User: How does a small helical binder grip a surface where aromatic and aliphatic side chains lie among charges and exposed loop backbone? The target is a Toprim domain-containing protein from the TACK group.

Target sequence: MVDEMHYEEFRKTLENLVAEAVEDVVVLVEGARDEKALRLAGVRAKIVYVSRFREAVEMMPRPRKIILLLDFDSEGMKTVKRVSRLLRQMGYEVDESYHRRLRVLKRFGITTVEALAKLLEV

Starting binder, a 65-residue minibinder: SGEEKIEKRNRLLSAGFKMIEELERRGMSEEKLDEIREEFQAAVIEGGEALERFVIDLYRKDLAQ

Structure prediction before any mutation:
């Protein structure tokens, strides 16, 4: 039961994401549709795809942290755990908090980063 | 213009979230809610008139009772 989730709290979380996801941060997503949607929403961080994350992160200057924004379905949740473990083993700072806070949107049918980013579009 | 469109979109999005919460409170089945959730996500992605139509149709069909 989602009795405390409000649209305004959700928007604040997304606004904080855009403000934090700048040039010294990496955002890890599933693919190009997610990247395009986040760019339109104003995310300026480097964006890396989960399919190529090891190669991508090793080829760039070490970021302050890596934010995981995978889909909010059961497969995405499993992938977050696996990728987070691997990145931490590689010595990176990993942030799962946005994925954790935003997964409640699944109760409203919002399960993809593309849809999530549309909520930020201004 | 642009700011008016954004404000309208934000109101429609807020209405969509609130309407789904209300249907949950009224005890709508998860099967019916899943159909509505899929329609909401599609309308959010498309935006514009599709989002407005979703909100109006949901109110008329499922909440105006």
């Amino acid at each position: 039961m989602v009795d405390e989730m409000h649209y305004e709290e959700f928007r604040k979380t997304l606004e904080n994401l855009v403000a934090e996801a700048v040039e010294d941060v990496v955002v890890l997503v599933e693919g190009a549709r997610d990247e395009k949607a986040l760019r339109l929403a104003g995310v300026r961080a480097k964006i890396v795809y989960v399919s190529r994350f090891r190669e991508a992160v090793e080829m760039m200057p070490r970021p302050r942290k890596i934010i995981l924004l995978l889909d909010f379905d059961s497969e995405g949740m499993k992938t977050v755990k696996r990728v987070s473990r691997l990145l931490r083993q590689m010595g990176y700072e990993v942030d799962e908090s946005y994925h954790r806070r935003l997964r409640v949107l699944k109760r409203f049918g919002i399960t993809t980063v593309e849809a999530l980013a549309k909520l930020l579009e201004v | 213009s642009g700011e008016e469109k954004i404000e309208k979109r934000n109101r429609l999005l807020s209405a969509g979230f609130k309407m789904i919460e209300e249907l949950e409170r009224r005890g709508m089945s998860e099967e019916k809610l899943d159909e509505i959730r899929e329609e909401f996500q599609a309308a959010v992605i498309e935006g514009g008139e599709a989002l407005e139509r979703f909100v109006i149709d949901l109110y008329r069909k499922d909440l105006a009772q």

Expert: It has to cover the greasy parts while giving partners to the polar groups it buries. At the start, the binder's first helix lies against target Y7, F108 and L119, and its second follows the target from R107 to L119. All structures and binding effects here are computed predictions, with no laboratory measurement behind them.

User: What does E21->Y do in the first helix?

Expert: The prediction is essentially level, so the starting design stays. Glutamate rests against target F108, whereas tyrosine lies against V2 and D3, trading one contact for others with no apparent gain.

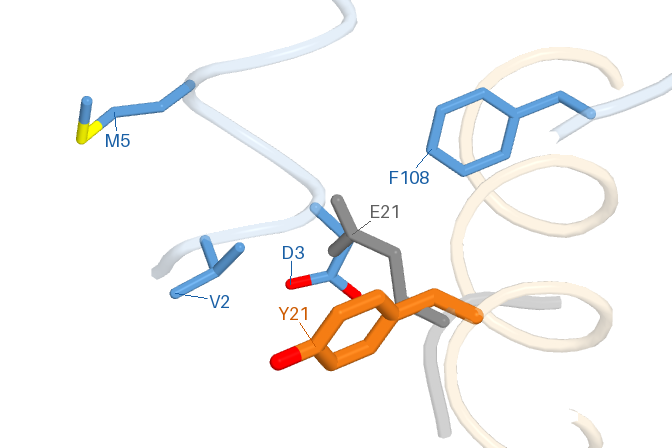
E21->Y near target V2, D3 and F108, with the old side chain gray, the new one orange and target residues blue. These views use one predicted model apiece and draw its polar contacts as dashes; the text follows the consensus of the predictions, so the two can differ.

User: And E21->V?

Expert: It is computed to be about neutral and is not kept. Valine retains target F108 and adds D3, suggesting that the charge here is dispensable.

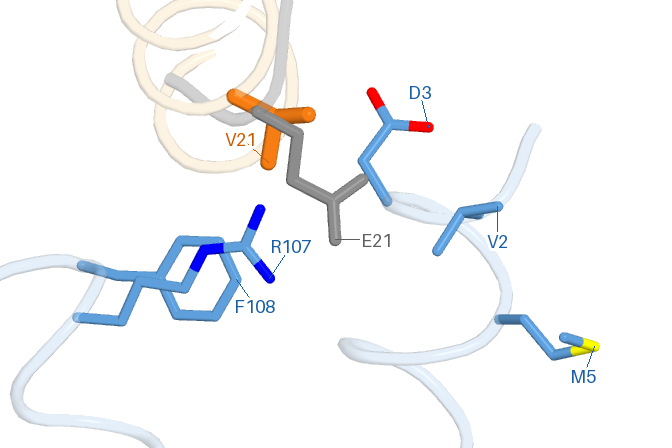
E21->V near target D3, R107 and F108.

User: What about F17->M, a turn earlier?

Expert: Predicted binding hardly moves, so F17 stays. The ring touches target Y7, F10, L105 and F108, while methionine reaches only Y7 and F108. The contacts don't explain why that loss costs so little.

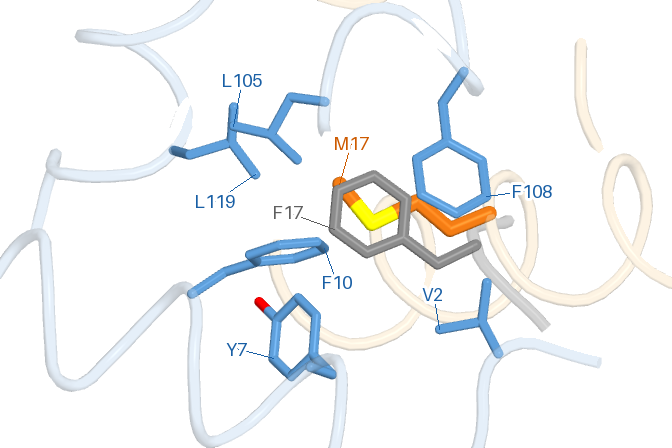
F17->M among target Y7, F10, L105 and F108.

User: How does R37->W fare in the second helix?

Expert: It comes out behind in the prediction and is dropped. Arginine hydrogen-bonds to the backbone of target R107 and lies along R107, F108 and G109. Tryptophan yields no reliable placement of the binder, perhaps because its rigid ring cannot reproduce that bond.

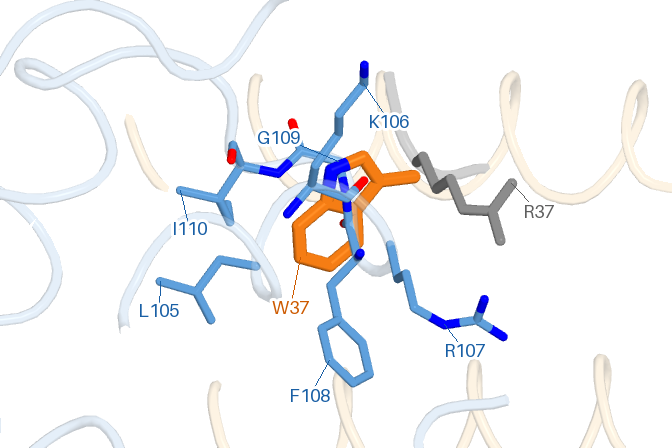
R37->W laid onto the earlier design's pose, beside target R107, F108 and G109.

User: And L13->F, in the first helix?

Expert: This is a better predicted binder and becomes the best design so far. Phenylalanine keeps leucine's contacts with target Y7 and L119 and also reaches K118. The broader ring probably covers more of this nonpolar surface.

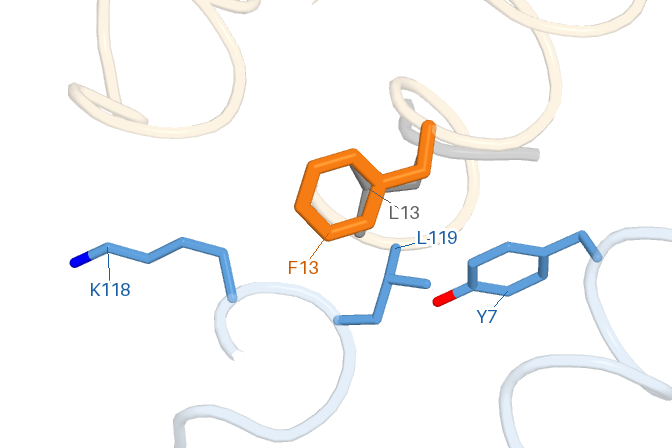
L13->F beside target Y7, K118 and L119.

User: With F13 in place, what does V44->F do in the second helix?

Expert: It is computed to be strongly unfavorable, so valine stays. Valine fits against target I110 and A115, and with phenylalanine the complex cannot be modelled with confidence. The space is probably too tight for a ring.

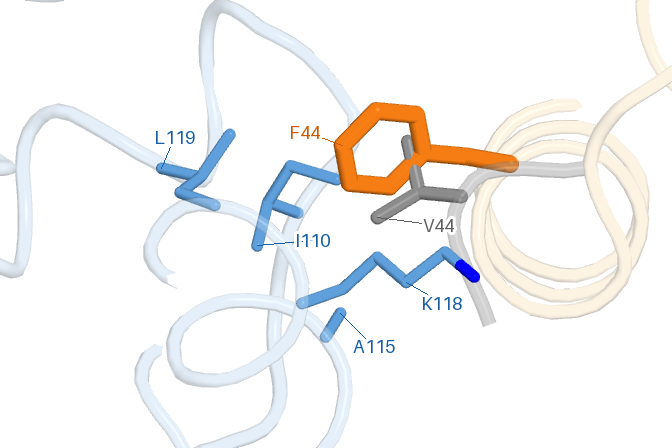
V44->F near target I110, A115 and L119.

User: What about K18->H in the first helix?

Expert: The prediction is about even, and lysine stays. It touches target D3 and E4, forming a salt bridge with E4, while histidine touches only D3. That bridge seems to contribute little.

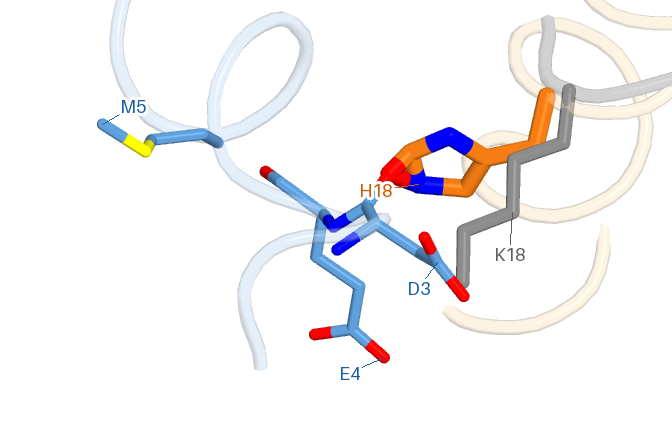
K18->H beside target D3 and E4.

User: And R37->L?

Expert: It falls far behind in the prediction and is discarded. Arginine's bond to the target R107 backbone and its contacts with F108 and G109 give way to an uncertain binding arrangement. Leucine's side chain cannot donate a hydrogen bond, which may be the problem.

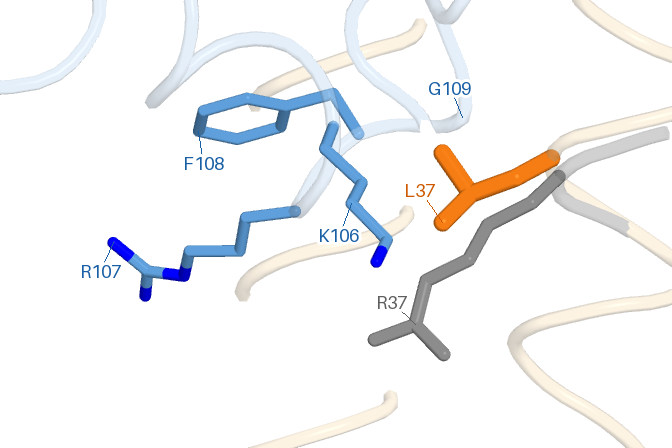
R37->L laid onto the earlier design's pose, near target R107, F108 and G109.

User: How about I20->E in the first helix?

Expert: That makes a much poorer predicted binder, so I20 remains. Isoleucine sits against target F108, and the glutamate design has no dependable pose. Burying a carboxylate against that ring likely strips away water without offering a replacement partner.

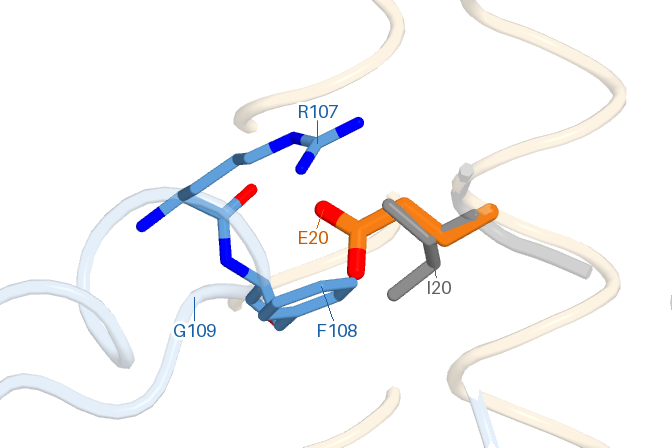
I20->E laid onto the earlier design's pose, beside target F108.

User: What does F17->M do in the design carrying F13?

Expert: It comes out far ahead in the prediction, giving the best design so far. Phenylalanine touches target Y7, L105 and F108, and methionine only F108. However, binder F13 now reaches target I110, and binder R9 gains contact with target L119 and a hydrogen bond to the K118 backbone.

The same change is neutral alongside L13, so its value depends on the neighbor. Rings one turn apart may crowd each other, with flexible methionine letting F13 settle in.

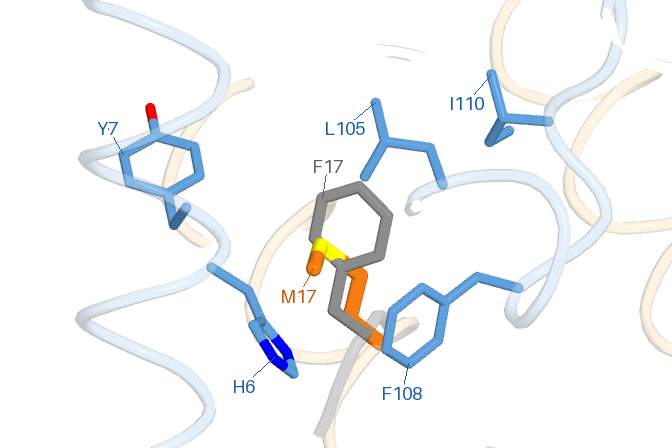
F17->M near target Y7, L105, F108 and I110.

User: Keeping F13 and M17, what about N10->W in the first helix?

Expert: The change is computed to be favorable and joins the best design so far. Asparagine touches and hydrogen-bonds to target Y7. Tryptophan instead lies against target F10, R11, L14 and L119 and bonds to the L119 backbone. Its indole seems suited to covering nonpolar surface while donating a hydrogen bond.

Elsewhere, binder E7 gains a salt bridge with target R11, and binder R9 no longer sits near that like charge. Binder K18 picks up target Y7 as F13 loses it, and binder Q41 loses some packing against target T112.

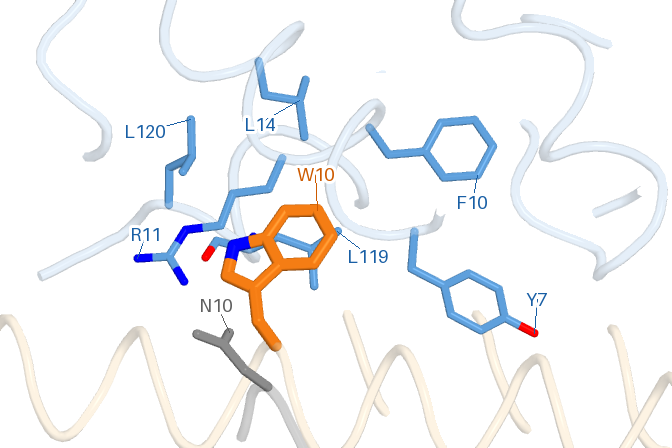
N10->W among target F10, R11, L14 and L119.

User: With W10 included, what does K18->E do?

Expert: It makes no real difference to the prediction and is not adopted. Lysine's contact with target Y7 goes, and glutamate sits near the like-charged D3. New contacts from binder W10 to target Y7 and binder M17 to target V2 may compensate.

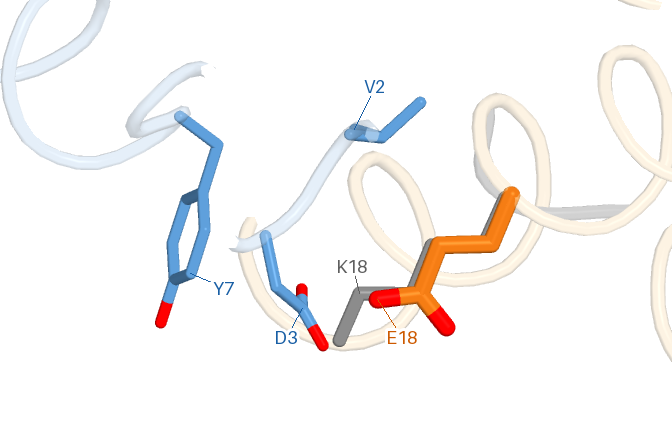
K18->E near target V2, D3 and Y7.

User: And K18->R?

Expert: The two designs are computed to be about equal, so K18 stays. Arginine rests on target Y7 as lysine does, preserving both contact and charge.

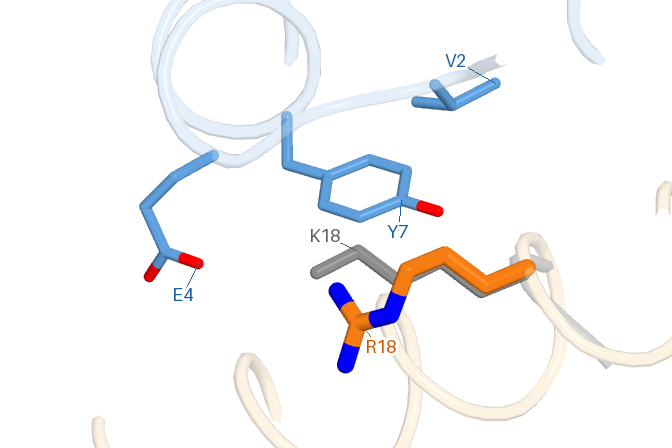
K18->R near target E4 and Y7.

User: What happens with W10->E?

Expert: The design is a poorer predicted binder, and W10 is retained. Glutamate touches target Y7 and forms a salt bridge with R11, but gives up tryptophan's nonpolar contacts and backbone bond. Binder F13 gains target Y7 and F10, while binder E7 loses its bridge to target R11, binder R9 its bond to target K118, and binder K18 its contact with target Y7. A relocated salt bridge apparently cannot replace the indole.

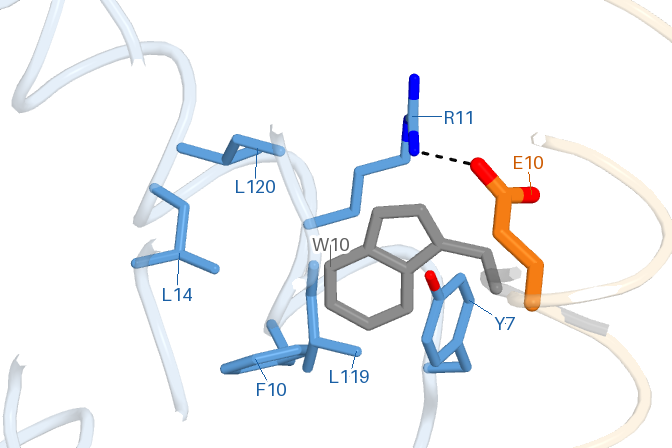
W10->E among target Y7, F10, R11, L14 and L119.

User: And M17->F in the current design?

Expert: It is computed to be very unfavorable, so methionine stays. M17 here touches target Y7 and F108, and phenylalanine touches F10 and F108. That swap alone doesn't explain so large a drop, but the result fits crowding beside binder F13.

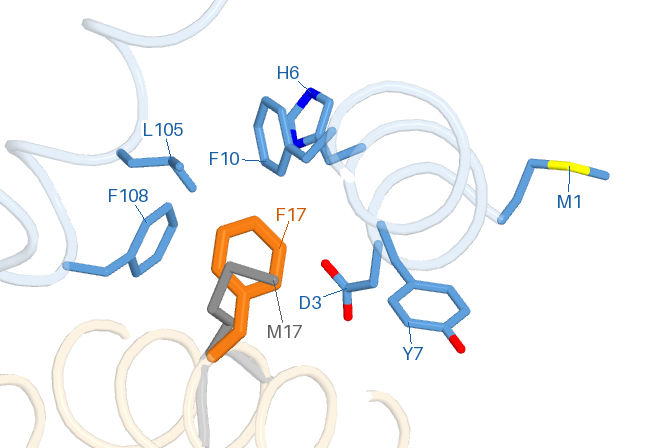
M17->F near target Y7, F10 and F108.

User: How does R37->Y do?

Expert: It comes out well behind in the prediction and is set aside. No trustworthy pose replaces the one with arginine bonded to the target R107 backbone and lying over F108 and G109. Tyrosine can donate a hydrogen bond, but probably lacks the right geometry.

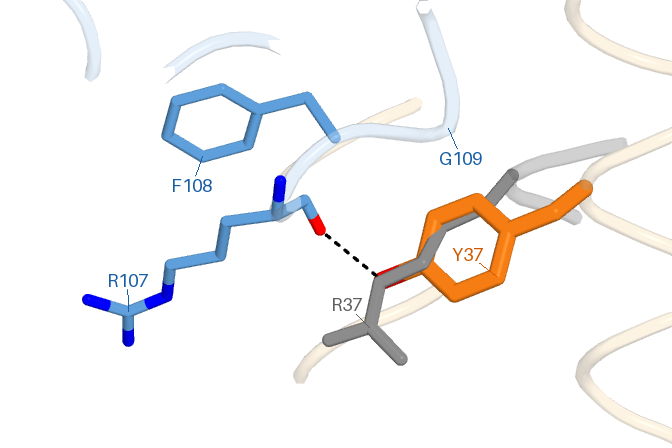
R37->Y laid onto the earlier design's pose, beside target R107, F108 and G109.

User: What about E21->T?

Expert: Predicted binding is largely unchanged, and E21 stays. Glutamate now touches target F108 and hydrogen-bonds to Y7 and the backbone of M1 and V2, while threonine bonds to R107 instead. Binder W10 gains target Y7 as binder K18 loses it. Glutamate's bonds look replaceable.

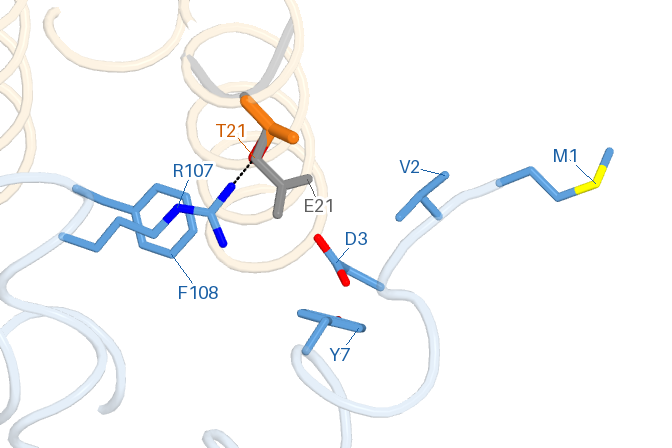
E21->T near target M1, V2, Y7, R107 and F108.

User: And R37->F?

Expert: This is a far poorer predicted binder and is not kept. Arginine's contacts with target F108 and G109 and its bond to the R107 backbone again give way to an unresolved pose. A nonpolar ring presumably cannot satisfy that backbone.

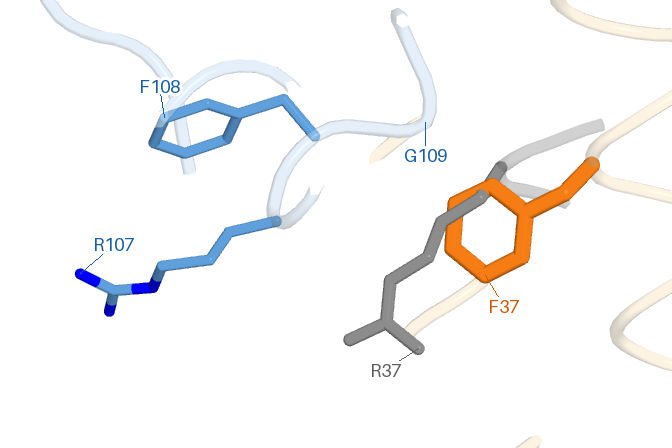
R37->F laid onto the earlier design's pose, beside target R107, F108 and G109.

User: Which design is best overall?

Expert: The one combining N10->W, L13->F and F17->M. It comes out far ahead of the start in the prediction, with a confidently modelled interface.

Final binder: SGEEKIEKRWRLFSAGMKMIEELERRGMSEEKLDEIREEFQAAVIEGGEALERFVIDLYRKDLAQ

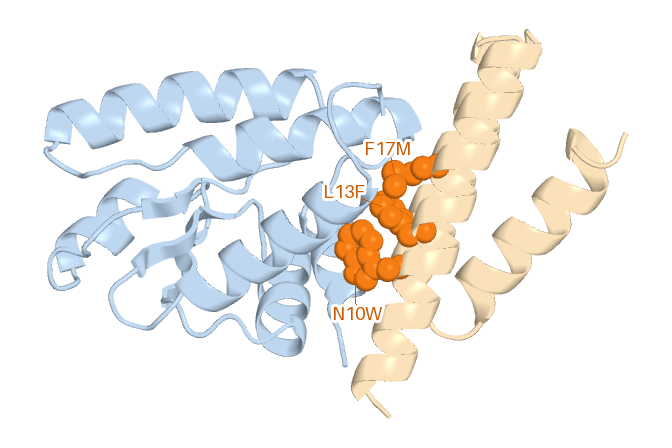
The whole final complex, with the target pale blue, the binder pale orange and the side chains that differ from the start as orange spheres.

User: What does this target want from a binder?

Expert: The predictions favor a fitted nonpolar face on the binder's first helix. W10 covers target F10, L14 and L119 and adds a backbone bond, F13 meets target L105, I110 and L119, flexible M17 lies against target Y7 and F108, and I20 also covers F108. On the second helix, they favor compact V44 by target A115 and L119, and arginine at 37 to reach the target R107 backbone.

Binder R9 and Q41 bond to target backbone, F40 meets target F108 and I110, and E24 pairs with target R107, though no change tests these. Binder positions 18 and 21 tolerate every replacement tried.

The predictions argue against glutamate at binder positions 10 or 20, phenylalanine at 44 or at 17 alongside F13, and leucine or an aromatic ring at 37.